Engineer: The target is the bacterial flagellar assembly factor FliW: MPKQKQTLIIPRLGTVRLSRRDIFHFPAGLIGFEQLKDYILVGSPDMEPLRWLIAVEDPTVGLPVLLPWYVLPHYELPAAYTDVTTYVPLVVVTLAAQATQITVNLKAPIVLNIRSRQGQQLILPGDRYSATHPLMLSADVASL

The starting binder is this nanobody: EVQLVESGGGLVQAGGSLRLSCVASGITIETSIIAWYRQPPGNERDWVATIARRFIKYADSVKGRFTVSRDNAKNTLYLQMNSLEPEDTATYYCWDPRRKIWGQGTLVTVSS

Structure prediction before any mutation:
Amino acid sequence: MPKQKQTLIIPRLGTVRLSRRDIFHFPAGLIGFEQLKDYILVGSPDMEPLRWLIAVEDPTVGLPVLLPWYVLPHYELPAAYTDVTTYVPLVVVTLAAQATQITVNLKAPIVLNIRSRQGQQLILPGDRYSATHPLMLSADVASL
Amino acid sequence: EVQLVESGGGLVQAGGSLRLSCVASGITIETSIIAWYRQPPGNERDWVATIARRFIKYADSVKGRFTVSRDNAKNTLYLQMNSLEPEDTATYYCWDPRRKIWGQGTLVTVSS
């Protein structure tokens, strides 16, 4: 068996040391990247509140993510995913040149199971949540 | 057991200031997402501000007048309210969205 690498080089984020417990396995992958199954969640104080979900198999693939309650304080997950000791929800951010054009996909949350180290992406039913919810309202753009 | 306890409300004249406190137990304020809400008499609860680590978002109606801060040693979140208007009259609440826990609220009355 090849030994698992403990060091990963990530474009624009540099070198990250991993252990097996850092990796989340996505049996179905993520939407648009279904062939990539293993991800790590990377962040630093200077990138807060953003974190990056980086594909271990191809580190050029990284999705910026947020906790959904930063965006929408009343965001609700299905009842199956509400145990806070087990599940961590993340929502994908679509970056843009102008901050007012940055959106968040509240309709398709990524749910990490921190006990099993598995992940999956849900598509929430109905029209309650938008796939293109604005991250920053005009007031947030003026805040420095 | 997780609890959020608000205090610091009272009667204040328009143009005045108050500082509200939200003391947490059972969670760590520094690493939590916490929001301030307010409920005007006879109305629904309105979002006021959210804090996540170093980042704070404000509702347009309070931006520039209200400031959120925290004291990690006291596990306490603050809402500094300046230039108060009668429309700011409400019961003010802390909210932990992940755990779905409200505080009991603290009443602020702004008189003309």

How does it sit?

Analyst: Numbering each chain sequentially, binder I33 and CDR3 meet target W69, while framework Y37, W47 and W102 cover target P73 and H74. CDR2 lies against target E48, P49 and Y70. These structures, and every gain, loss or tie that follows, are computed estimates, not measurements.

Engineer: Each trial edits the best design so far, the parent. Binder F55, in CDR2, rests on target E48, P49 and Y70. What does F55->K do?

Analyst: Predicted binding is reduced, and no reliable pose emerges. A flexible, charged lysine probably cannot replace a flat ring against proline and tyrosine.

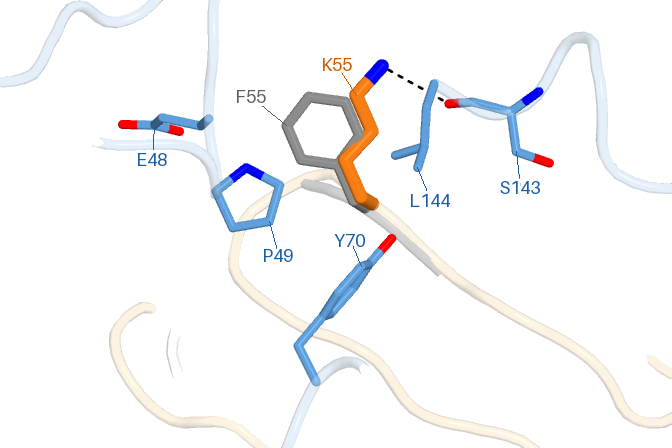
F55->K near target E48, P49 and Y70, with the old side chain gray, the new one orange and target residues blue. Only one of the repeated predictions is pictured each time, with dashes for its possible hydrogen bonds; the discussion ignores those that don't recur across predictions.

Engineer: What about F55->W at that same patch, with I56->V, where the isoleucine has no steady contact?

Analyst: The pair is predicted to be harmless but no help, so the parent stays. W55 touches target E48, P49 and A139 and hydrogen-bonds to the E48 backbone, while V56 meets target D140. These gains may just offset position 55 leaving target Y70.

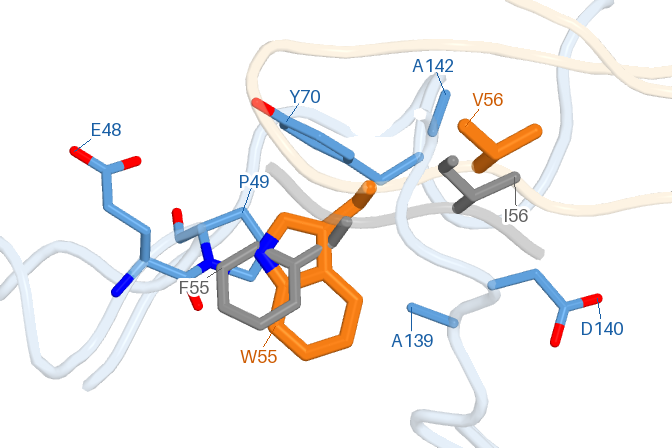
F55->W and I56->V near target E48, P49, Y70 and D140.

Engineer: Binder R53, in CDR2, forms a salt bridge with target E48, close to target R51. Suppose R53->K accompanies F55->K?

Analyst: Predicted affinity is lower, with no dependable pose. F55->K is unfavorable by itself, so this says little about lysine at 53.

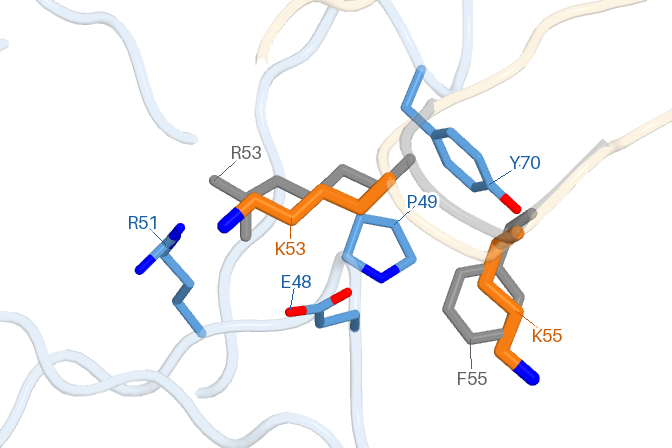
R53->K and F55->K near target E48, P49, R51 and Y70.

Engineer: Binder A52 touches target Y70. In CDR3, W95 contacts target H74 and hydrogen-bonds to the P73 backbone, and P97 lies on target W69 and P73. How do A52->G, W95->F and P97->A fare?

Analyst: Together they are predicted to stabilize the complex, giving a new parent. G52 only grazes target Y70, F95 sits on P73 and H74, and A97 keeps the proline's partners. Binder K100 gains a hydrogen bond to the target Y75 backbone, though R53 loses its salt bridge. Smaller side chains may let the surfaces settle together, but no single edit can be credited.

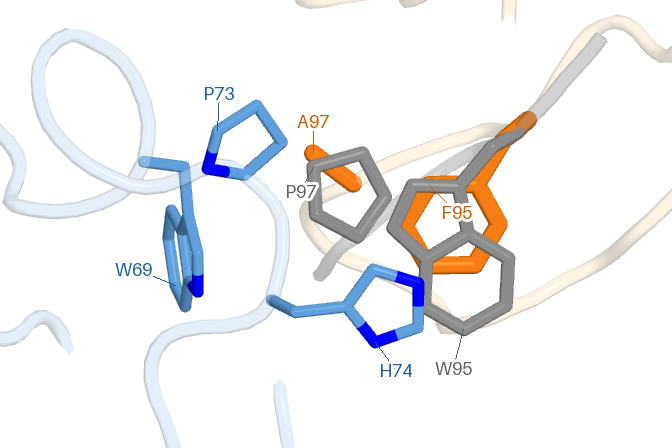
W95->F and P97->A near target W69, P73 and H74.

Engineer: Binder K57, in CDR2, now hydrogen-bonds to the target V71 backbone and touches S138. And K57->Y?

Analyst: It is predicted to be very harmful, leaving the pose uncertain. Lysine's slender chain can deliver an amine to a backbone carbonyl, a reach that a rigid ring probably cannot copy.

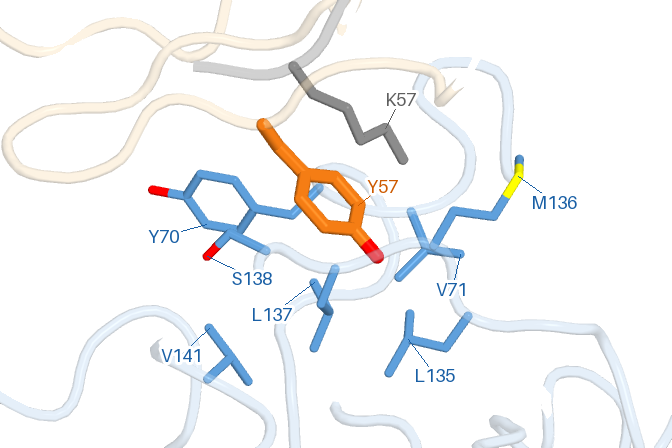
K57->Y near target Y70, V71 and S138.

Engineer: Take R53->Q, F55->L and R98->N. Binder R53 now skims target E48, and F55 covers P49 and Y70. R98, in CDR3, lies on target W69 and V84, hydrogen-bonding to the latter's backbone.

Analyst: Predicted binding is sharply reduced, and the model finds no convincing placement. Losing the ring at 55 may contribute, but the three effects cannot be separated.

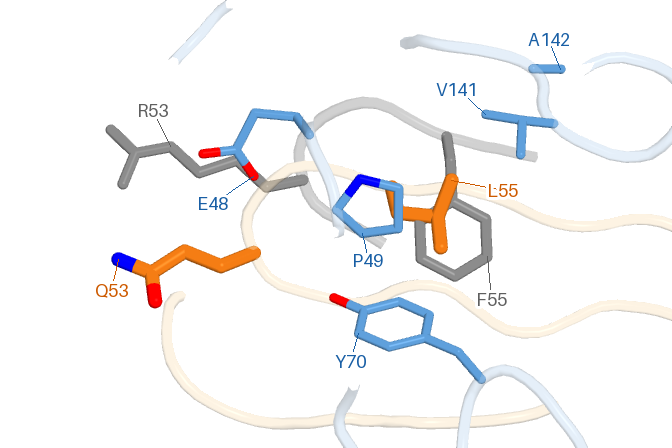
R53->Q and F55->L near target E48, P49 and Y70.

Engineer: With F55 still on target P49 and Y70, what does F55->W do alone?

Analyst: Predicted affinity is much higher, and this becomes the parent. W55 keeps both partners, probably covering them more fully with its broader ring. Binder K57 gains contact with target Y70, R98 with the Y87 backbone and R99 with V84, while a few contacts to Y70 and P73 go. The earlier tie involved another parent and I56->V, so context seems to matter.

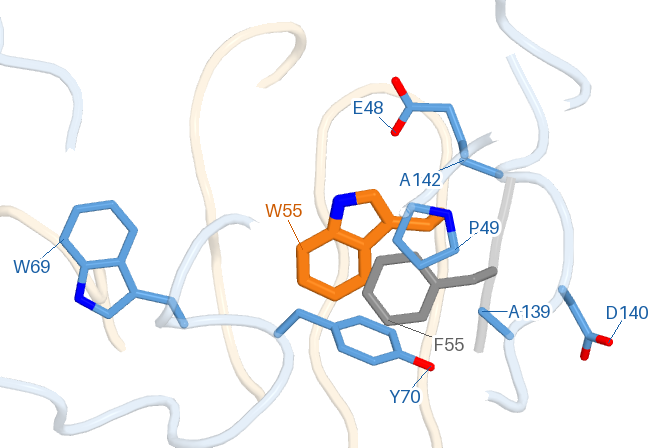
F55->W near target P49, W69 and Y70.

Engineer: In CDR2, R54 lies against target P45 and E48, while K57 now touches target Y70 and hydrogen-bonds to its backbone. What of R54->V with K57->Y?

Analyst: They are predicted to destabilize the complex severely, and no trustworthy pose results. K57->Y could account for that alone, so the valine's effect is unknown.

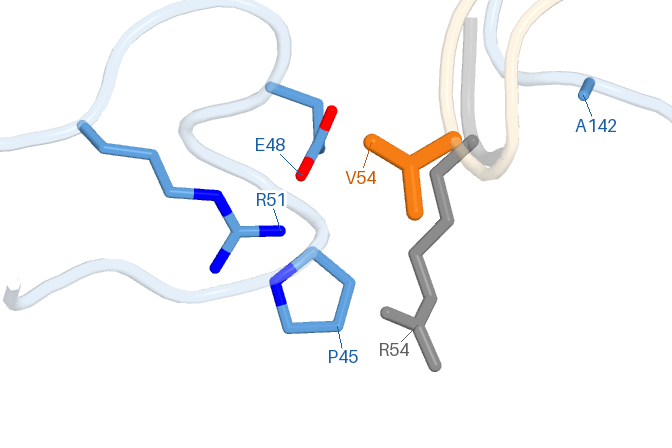
R54->V, laid onto the parent's pose, near target P45, E48 and R51.

Engineer: Binder I33, in CDR1, leans on target W69. What happens with I33->T?

Analyst: Predicted binding is greatly reduced. T33 scarcely reaches target W69, and a new salt bridge from binder K63 to target D140 does not compensate. Threonine is likely too short and polar for that aromatic face.

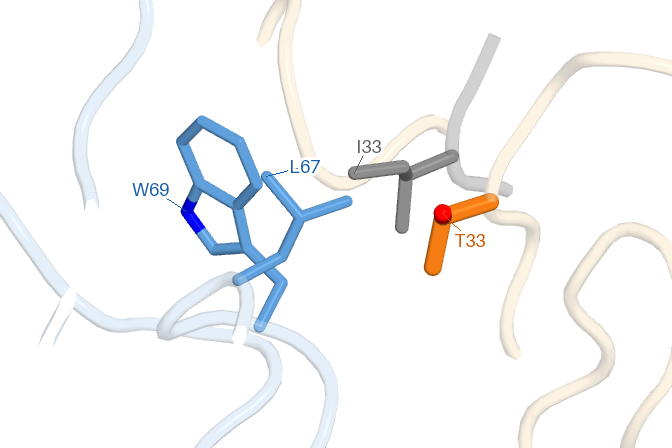
I33->T near target L67 and W69.

Engineer: Binder R53 now brushes target A142 and L144. I56 touches A142 and shares a backbone hydrogen bond with target D140. How about R53->E with I56->L?

Analyst: The combination is predicted to be harmful. E53 sits near target E48, where like charges may repel. L56 touches target D140, but its backbone bonds to S138 instead, and binder K57 loses its hold on target Y70. Either edit could be responsible.

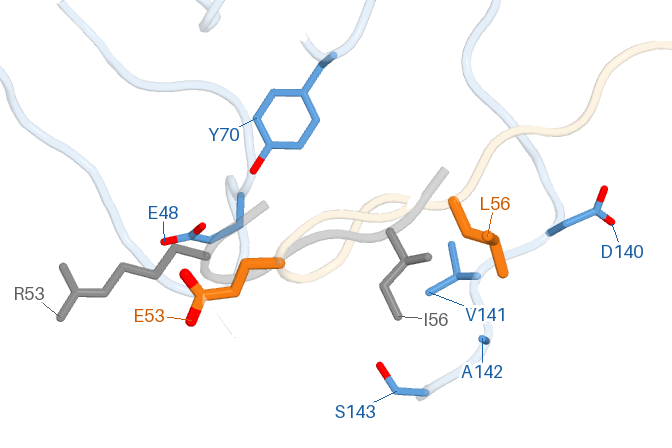
R53->E and I56->L near target E48, D140 and A142.

Engineer: From the same I56, consider I56->V with R98->P. That arginine contacts target W69, V84 and the Y87 backbone.

Analyst: Predicted binding is improved, and both edits enter the parent. V56 keeps the backbone bond to target D140 and rests against that residue, while P98 retains only W69. Binder A35, F95 and A97 all gain contact with target P73. Proline may stiffen CDR3 in a suitable shape, though this trial cannot divide the credit.

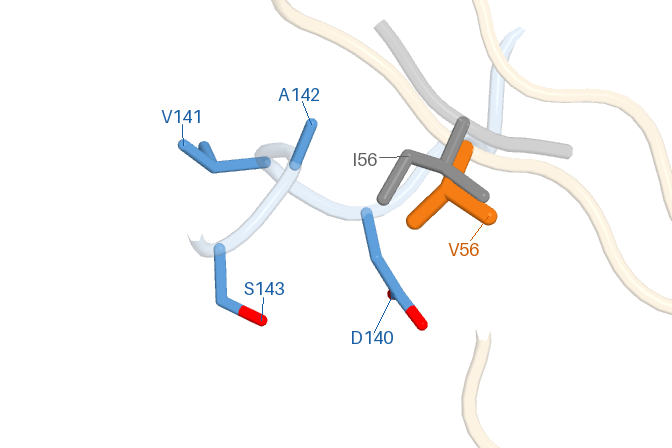
I56->V near target D140, V141 and A142.

Engineer: With binder P98 on target W69, what does P98->E do?

Analyst: It is predicted to destabilize the complex. E98 still meets target W69, but binder F95 leaves P73, and R54 loses a backbone hydrogen bond to target A142. Glutamate probably offers neither proline's rigidity nor its nonpolar surface.

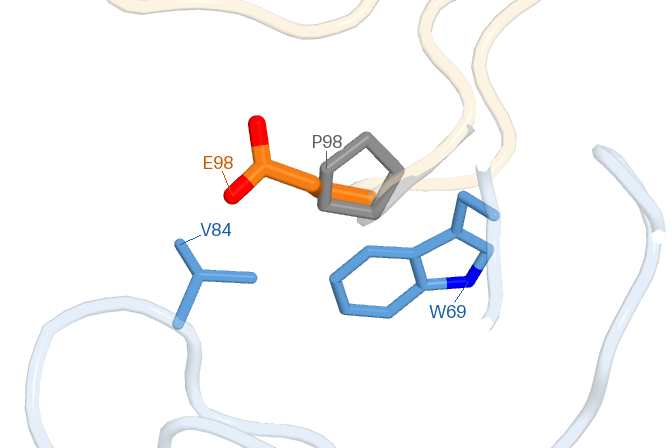
P98->E near target W69 and V84.

Engineer: Next door, binder A97 touches target W69 and P73. And A97->L?

Analyst: Predicted affinity is far lower. L97 has the same partners, yet binder A35 and Y37 lose target P73 and the R54 backbone bond goes, despite new contacts from W47 and P98. The extra bulk probably wedges the surfaces out of alignment.

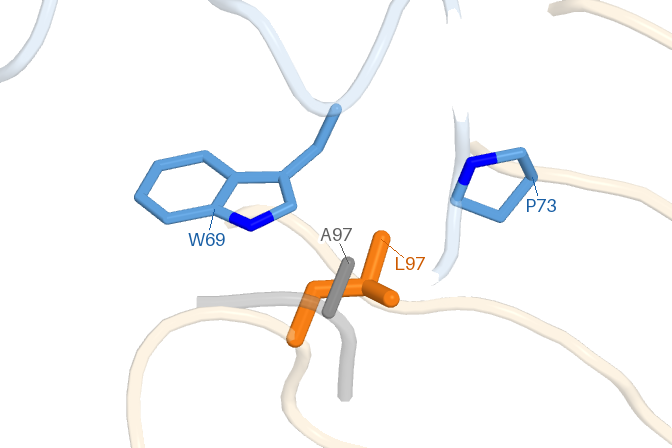
A97->L near target W69 and P73.

Engineer: Binder Y58, in CDR2, makes only glancing contact with target D140. What about Y58->H?

Analyst: Predicted binding is essentially unchanged, and the parent stays. H58 is just as loosely engaged, suggesting a peripheral position.

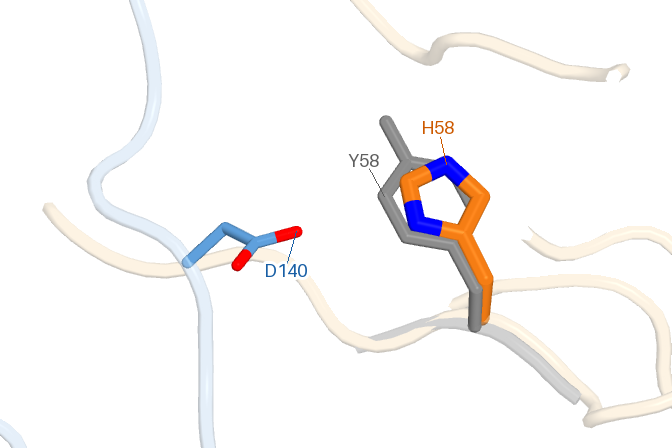
Y58->H near target D140.

Engineer: Now take W55->F, P98->R and K100->R. Binder W55 covers target P49 and Y70, and P98 meets W69. K100, in CDR3, touches target H74 and E76 and hydrogen-bonds to the Y75 backbone.

Analyst: The set is predicted to be strongly harmful. The pose shifts, F55 keeps only target Y70, and R98 stays on W69. R100 gains a salt bridge with target E76 and bonds to the H74 backbone, but the binder loses contacts with target L67 and A142. Undoing earlier edits at 55 and 98 may explain the drop, so R100 cannot be judged alone.

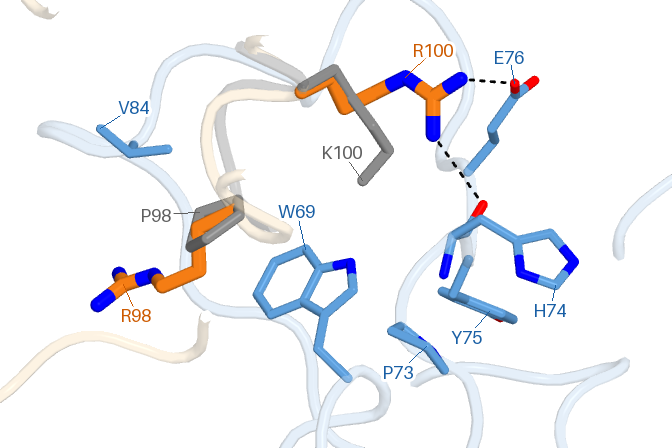
P98->R and K100->R near target W69, H74 and E76.

Engineer: Which design is best overall?

Analyst: The one carrying A52->G, F55->W, I56->V, W95->F, P97->A and R98->P. Its predicted affinity is far higher than the start's, and its interface is confidently modelled.

Its sequence is: EVQLVESGGGLVQAGGSLRLSCVASGITIETSIIAWYRQPPGNERDWVATIGRRWVKYADSVKGRFTVSRDNAKNTLYLQMNSLEPEDTATYYCFDAPRKIWGQGTLVTVSS

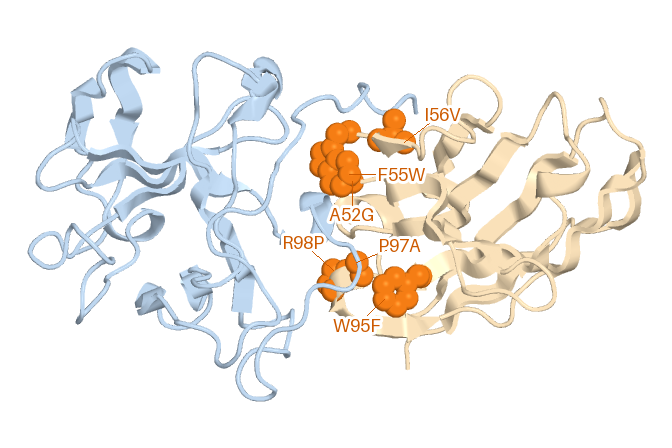
The final complex, with the target pale blue, the binder pale orange and side chains that differ from the start as orange spheres.

Engineer: So what does this target want from a binder?

Analyst: The predictions favor close nonpolar packing around target W69, Y70, P73 and H74. On the binder, that means hydrophobic I33, a broad aromatic at 55 over target P49 and Y70, and compact A97 and P98 against W69, with Y37, F95 and W102 around H74. At the edges, binder K57 and K100 hydrogen-bond to target backbone, while the backbones of R54 and V56 pair with target A142 and D140.

The predictions disfavor threonine at 33, lysine at 55, tyrosine at 57, leucine at 97 and glutamate at 98, and less certainly an acid near target E48. New salt bridges do not rescue the modelled designs in which this central packing suffers.